# Shaping a nanobody against PII uridylyl-transferase

The target, PII uridylyl-transferase from Cyanophyceae: MNELYLNHPTFGLLYSLCQVDENQALFTTLYAQRLFFRVYFRPPDNSGDPAAMEELVFDPISRNEARQLIEEQMRLLRRAARQDELEQLQLIYKQTFS

The starting nanobody: EVQLVESGGGVVQPGGSLRLSCAASGFDIRNYSMYWYRQAAGIERELIASIGLFGGTNYVDSVKGRFTISRDNSENTMYLQMNSLRAEDTGLYYCARRDAIIGGDSGGETYWGQGTLVTVSS

Co-folded model of the target and the binder:
């Protein structure tokens, strides 16, 4: 997953740490006291309006939960033998939690 | 300034293929959800394919398996590969950037290209 930046009116600048699945990513703040979020699009309602704007949902999670999510993604990448992606995520892990 | 320029449209026989391009300037396409729409004569513009903020792709049923959305980040360009074209695929094709809504009222803007015409005729 390429690094993404989101400017939240309440939480300031957030950046992505990893993709959790096709529809969710883990984000964190740049500030000294890090906050962590699972970020995903609000599921569309069944109104049938294809032009309806989708809202991003910022679901706060603990630092320990964030660590566990990244560790799970590293395990998945290792099983899939996706070594270059795994090395990139290991660096992100070290930079974020050390 | 945000600009989107579509190209690659043309006249093709049923069963043929075309690849549409959407060249973006003024922003990095990696950071936004990007969309293809089409508009047939007398019909409202309809969404046909998307590549989401987190990389997931979605297609409407009528194009699934025939159309493939992709992007080339080094060229700042999105593509729509259209295979097995049918007469009903005829129309103006638009690319769009739709900004996600963040924190209530932030975001929500849509930016359109000018469109590129695809005609599928026997």
């Amino acid at each position: 997953m390429n690094e993404l930046y989101l400017n939240h009116p309440t939480f300031g600048l957030l950046y992505s740490l990893c993709q959790v699945d096709e529809n969710q990513a883990l984000f964190t703040t740049l500030y000294a006291q890090r906050l962590f979020f699972r970020v995903y699009f609000r599921p569309p309602d069944n109104s049938g309006d294809p032009a309806a704007m989708e809202e991003l949902v910022f679901d706060p999670i603990s630092r320990n939960e964030a660590r566990q999510l990244i560790e799970e993604q590293m395990r998945l990448l290792r099983r899939a033998a996706r070594q270059d992606e795994l090395e990139q995520l290991q660096l992100i892990y070290k930079q974020t939690f050390s | 300034e945000v600009q989107l320029v579509e190209s690659g449209g043309g006249v093709v026989q049923p069963g043929g293929s075309l690849r549409l391009s959407c060249a973006a300037s003024g922003f990095d396409i990696r950071n936004y959800s990007m969309y293809w729409y089409r508009q047939a004569a007398g019909i409202e513009r309809e969404l046909i394919a998307s590549i989401g903020l987190f990389g997931g792709t979605n297609y409407v049923d009528s194009v699934k398996g025939r159309f493939t959305i992709s992007r080339d980040n080094s060229e700042n360009t999105m593509y729509l590969q259209m295979n097995s074209l049918r007469a009903e695929d005829t129309g103006l094709y638009y690319c769009a950037r739709r900004d996600a809504i963040i924190g209530g009222d932030s975001g929500g803007e849509t930016y359109w290209g000018q469109g590129t015409l695809v005609t599928v005729s026997s």

The site combines target strands with neighbouring loops. In the binder's CDR2, Leu53 and Phe54 cover a hydrophobic patch that includes target Leu4, Phe27, Phe41 and Leu56. In CDR3, Ile101 pairs backbones with target Glu54 and Leu56, while Ile102 rests against target His8, Leu56 and Phe58.

None of these binders has been made or tested; all structures and outcomes are computed. Numbering runs sequentially along each chain, without an antibody scheme. Each trial mutates the parent, meaning the best binder so far.

## CDR2 at the hydrophobic patch

Q: Would the Gly52 to Asn variant bind more weakly than the parent, or more strongly?

A: More strongly, by prediction. Glycine has no lasting contact, whereas asparagine hydrogen-bonds to target Asn23 and leans on target Phe41, which binder Phe54 now also reaches. The small amide seems to suit this partly polar spot, and it is carried forward.

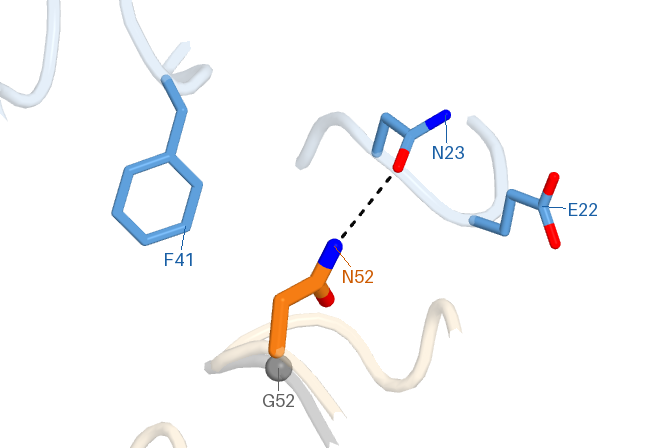
Gly52 to Asn near target Glu22, Asn23 and Phe41, with the old residue gray, the new orange and the target's blue. Only one of the repeated predictions is pictured each time, with dashes for its possible hydrogen bonds; the text counts only contacts that most of the models share.

## CDR3 along the target strand

Q: Do Arg98 to Asn, Ile102 to Tyr, Gly104 to Arg and Gly108 to Tyr together gain affinity?

A: No, predicted affinity falls sharply, and the parent stays. The variant cannot be placed reliably on the target. Replacing Ile102, which nestles against target Leu6, His8, Leu56 and Phe58, may contribute, but no mutation is isolated.

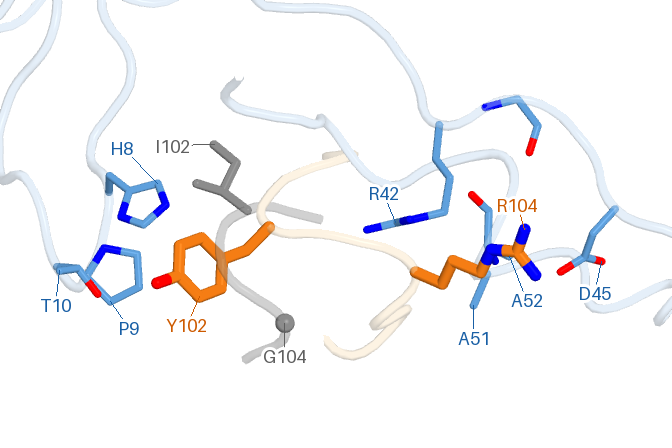
Ile102 to Tyr and Gly104 to Arg, laid onto the parent's pose near target His8, Pro9, Arg42 and Asp45.

Q: How does Gly103 to Asn affect the thermodynamic favourability of binding?

A: It goes down in the model. Glycine grazes target His8 and Pro9; asparagine bonds to the backbones of target Leu56 and Phe58. Although other contacts also form, binder Phe54 and Ala100 lose target Leu56, and binder Ile102 loses target His8. In this parent, those losses may outweigh the gains.

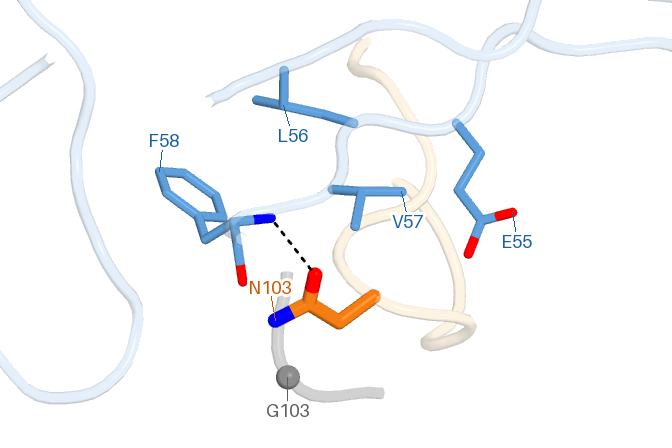
Gly103 to Asn beside target Glu55 through Phe58, with the parent laid onto the new pose.

Q: Which better describes the Arg98 to His variant: a stronger binder than the parent, or a weaker one?

A: A weaker one, as modelled. Arginine only brushes target Glu54, while histidine settles against target Met53. Giving up a positive charge near acidic residues may cost more than this packing returns.

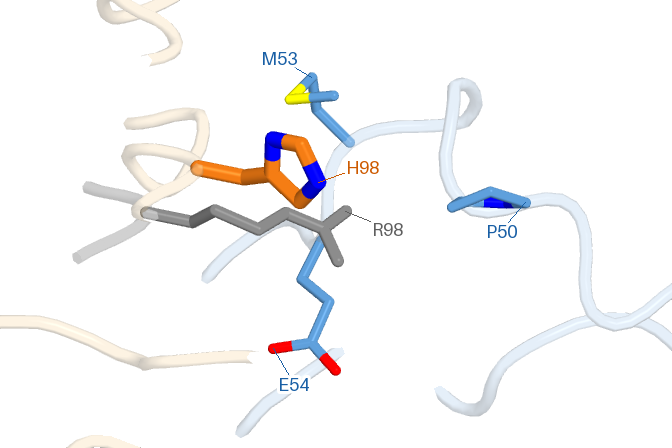
Arg98 to His near target Pro50, Met53 and Glu54.

Q: Would Asp99 to Glu weaken binding or strengthen it?

A: Weaker binding is expected. Aspartate makes no stable contact, and the longer glutamate just reaches target Met53 and Glu54, possibly bringing like charges closer.

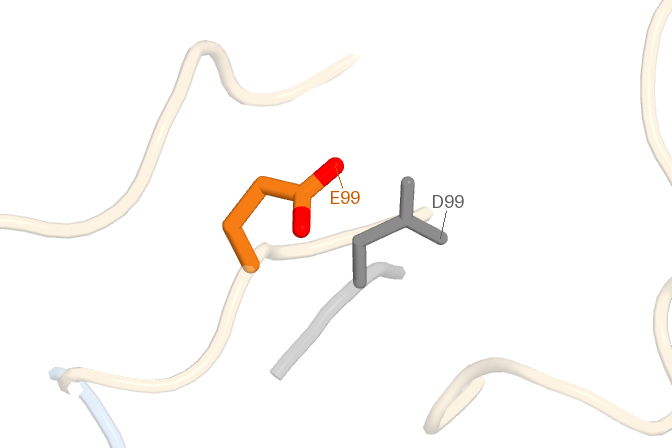
Asp99 to Glu, with no target residue close enough to draw.

Q: Is Gly103 to Gln a gain-of-affinity mutation?

A: No, it reduces predicted affinity. Glutamine adds a hydrogen bond to target His8 and packing against target Phe58, but binder Ile102 loses target His8 and Leu56. Here too, a side chain at 103 appears to disturb its neighbour.

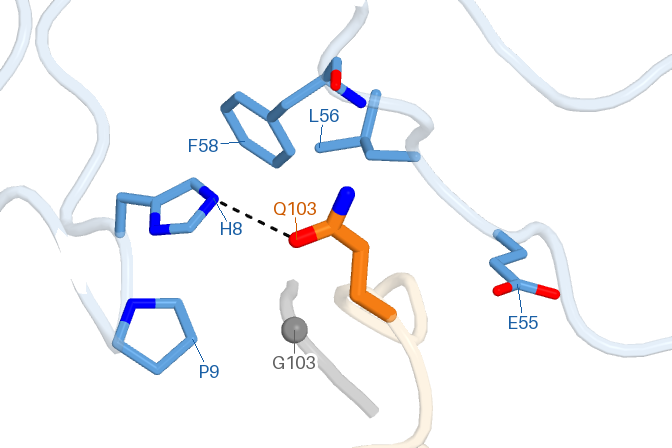
Gly103 to Gln near target His8, Pro9, Leu56 and Phe58.

Q: How does Ile101 to Leu affect the favourability of binding?

A: It is computed to drop. Backbone pairing with target Glu54 and Leu56 survives, as does contact with target Glu55, while other packing moves from target Glu54 to Met53. This small exchange does not clearly explain the loss.

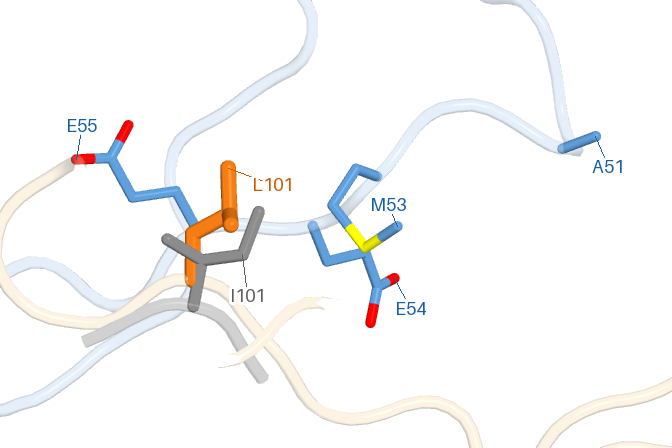
Ile101 to Leu near target Met53, Glu54 and Glu55.

## Around target Phe41 and Glu54 through Phe58

Q: Is the Ser33 to Pro variant a stronger binder than the parent, or a weaker one?

A: A far weaker one, by prediction. This CDR1 serine skims target Phe41, and proline packs against it more fully. However, proline lacks a hydroxyl and a backbone NH, and its ring may distort the loop.

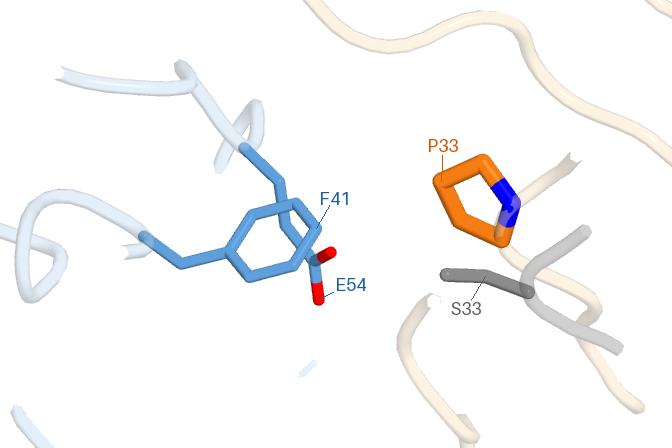
Ser33 to Pro near target Phe41 and Glu54.

Q: Would combining Leu53 to Ile, Gly55 to Asn, Ile101 to Arg and Gly103 to Asn weaken binding or strengthen it?

A: Stronger binding is predicted, and all four are carried forward. The pose shifts. Ile53 keeps target Phe41 and adds target Leu4, while Asn55 gives up glycine's faint contact with target Glu22. Arg101 preserves the backbone pairing and lies along target Met53 and Glu55, where positive charge plausibly helps. Asn103 again bonds to the backbones of target Leu56 and Phe58.

CDR2 sheds some contacts, but binder Asn31 gains a hydrogen bond to target Tyr5, and binder Ser33 one to target Glu54. No single mutation earns the credit. Since Asn103 alone is unfavourable, it may either fit this pose better or be offset by its companions.

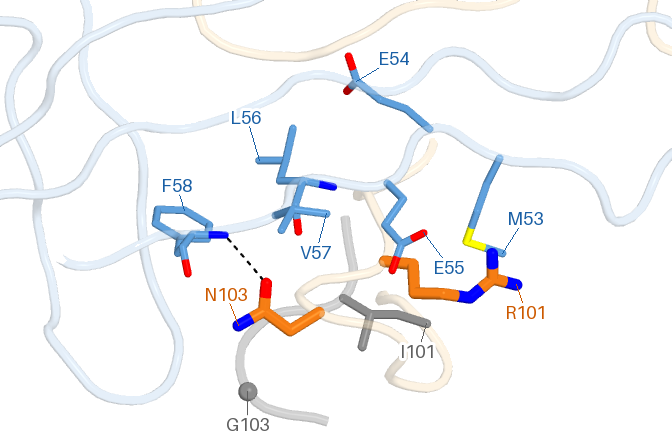
Ile101 to Arg and Gly103 to Asn along target Met53 through Phe58, with the earlier binder laid onto the new pose.

Q: Does Ile102 to Phe gain affinity?

A: No, modelled affinity drops steeply. Isoleucine in this parent touches target Pro9 and Phe58, and phenylalanine adds target His8 and Leu56. Among other rearrangements, binder Asn31 loses target Tyr5 and binder Tyr35 loses target Met53. The ring may fit only by displacing the binder.

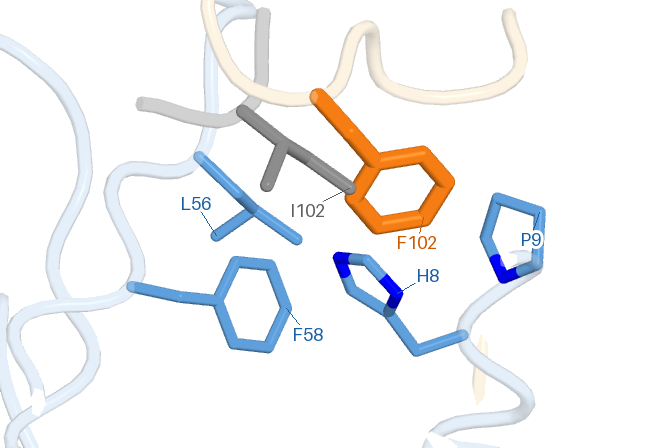
Ile102 to Phe among target His8, Pro9, Leu56 and Phe58.

## CDR1 and CDR2 near target Leu4

Q: How does Asn31 to Asp affect the favourability of binding?

A: It is expected to fall. Asparagine lies against target Tyr5 and bonds to its backbone; aspartate merely grazes target Leu4. Its side chain cannot donate a hydrogen bond, which could explain the loss despite some new CDR2 contacts.

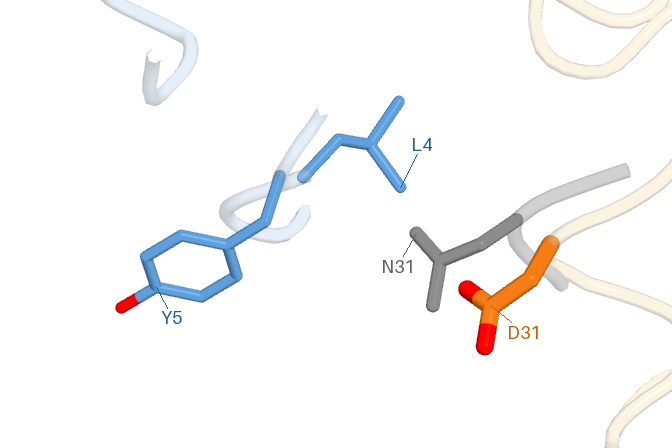
Asn31 to Asp beside target Leu4 and Tyr5.

Q: Does Ile53 to Arg make a stronger binder or a weaker one?

A: A weaker one, as computed. Arginine retains target Phe41 and forms a salt bridge with target Glu54, but leaves target Leu4. Binder Tyr35 and Asn58 also lose contacts. The salt bridge may not repay placing a charge against a hydrophobic patch.

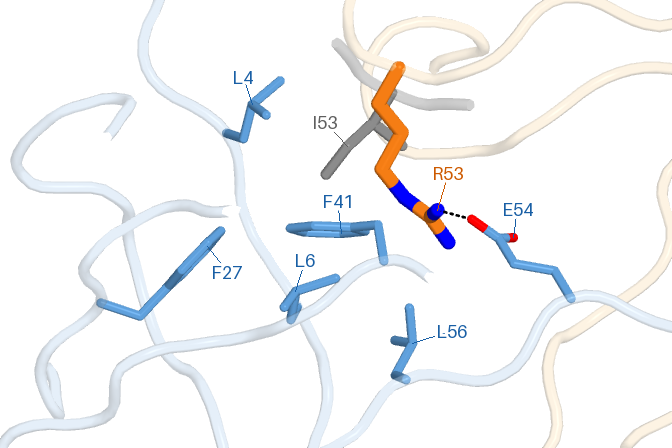
Ile53 to Arg near target Leu4, Phe27, Phe41 and Glu54.

Q: Would Asn31 to Ser, Asn52 to Tyr, Asn58 to Ala and Ser106 to Ala together weaken binding or strengthen it?

A: They are predicted to weaken it. Ser31 keeps the bond to target Tyr5, and Tyr52 replaces glancing contacts with packing against target Phe41, Pro43 and Pro44. Ala58 loses target Pro43 and Pro44, and Ala106 no longer brushes target Met53. Losing the Asn58 amide is one possible cause, though the effects cannot be separated.

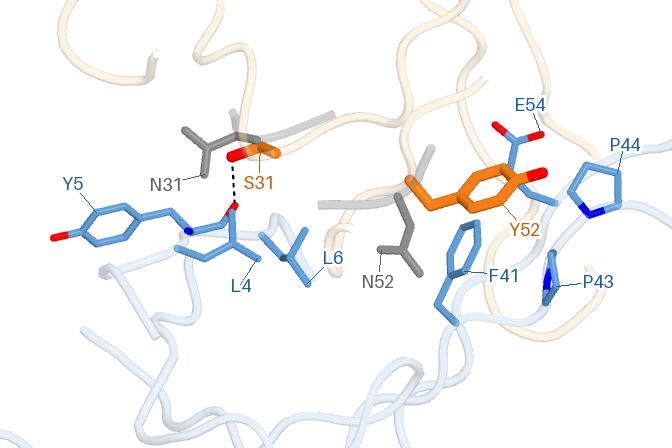
Asn52 to Tyr and Asn31 to Ser near target Tyr5, Phe41, Pro43 and Pro44.

## The CDR2 turn and its flank

Q: Is Phe54 to Thr a gain-of-affinity mutation?

A: No, predicted affinity is about unchanged, and Phe54 stays. Threonine gives up target Leu4, Ala25 and Phe27, keeps target Gln19 and Phe41, and adds hydrogen bonds with target Gln19 and Glu22. Polar contacts apparently compensate for lost packing.

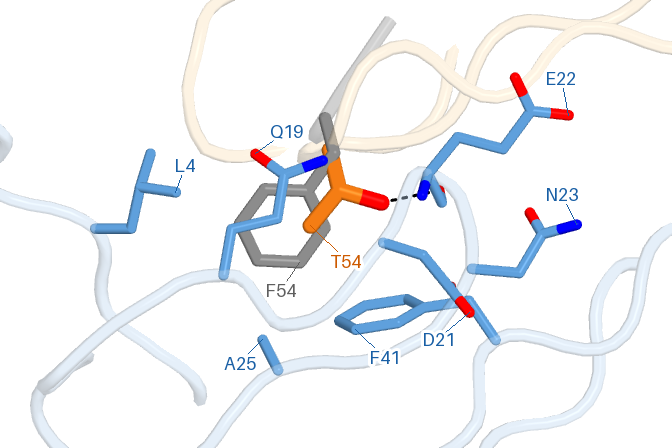
Phe54 to Thr near target Leu4, Gln19, Glu22 and Phe41.

Q: How does Asn58 to Gly affect the favourability of binding?

A: It declines in the model. Asparagine rests on target Pro43 and bonds to the backbone of target Pro44. Glycine, like alanine earlier, does neither, suggesting that the amide helps hold this target loop.

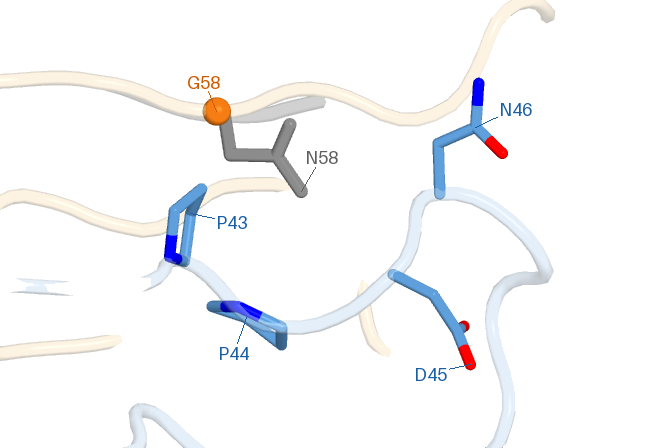
Asn58 to Gly beside target Pro43 through Asn46.

Q: Which better describes the Gly56 to Ala variant: a stronger binder or a weaker one?

A: A stronger one, by prediction, and the mutation is kept. Glycine skims target Glu22 and alanine has no steady partner, so contacts do not explain the gain. The methyl group might stiffen the turn.

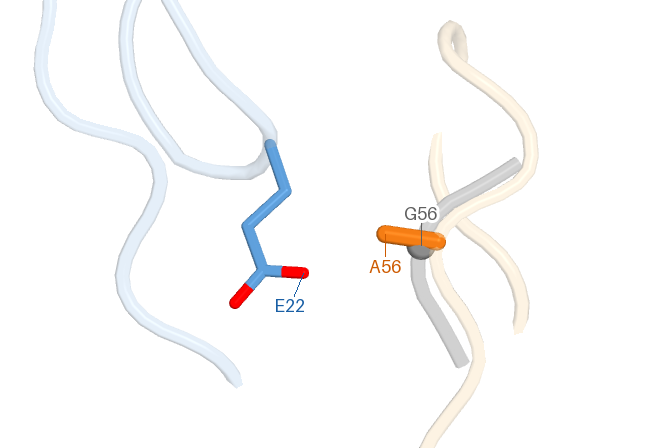
Gly56 to Ala near target Glu22.

## What this target wants

The best design overall: EVQLVESGGGVVQPGGSLRLSCAASGFDIRNYSMYWYRQAAGIERELIASINIFNATNYVDSVKGRFTISRDNSENTMYLQMNSLRAEDTGLYYCARRDARINGDSGGETYWGQGTLVTVSS

It carries Asn52, Ile53, Asn55, Ala56, Arg101 and Asn103. It is predicted to bind far better than the starting nanobody, with moderate confidence in the modelled interface.

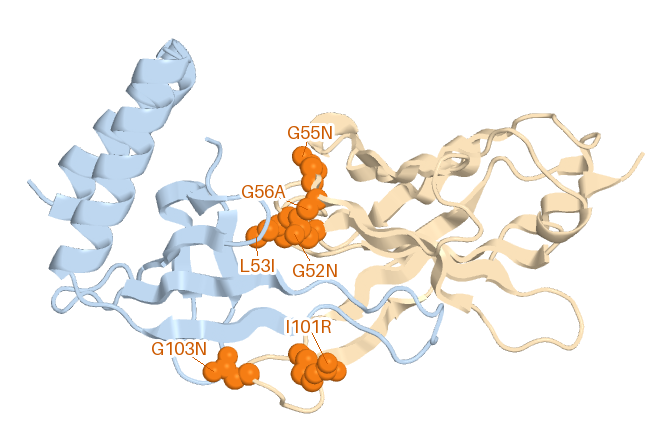
The whole final complex, with the target pale blue, the binder pale orange and mutated side chains as orange spheres.

The predictions favour a CDR3 that pairs backbones with target Glu54 and Leu56 through binder positions 101 and 103. Arginine and asparagine are supported there only in combination with Ile53 and Asn55. Nearby, the binder fares best with aliphatic Ile102, positive Arg98 and short Asp99.

On the hydrophobic patch, the predictions favour a small amide at binder position 52 and an aliphatic side chain at 53. Position 54 accepts phenylalanine or threonine, and 56 prefers alanine to glycine. At the edges, binder Asn31 and Asn58 supply hydrogen bonds to the target's backbone.

They disfavour an aromatic ring at binder position 102, proline at 33, aspartate at 31, arginine at 53 and removing the amide at 58. An added contact is worth judging by what the rest of the interface gives up for it.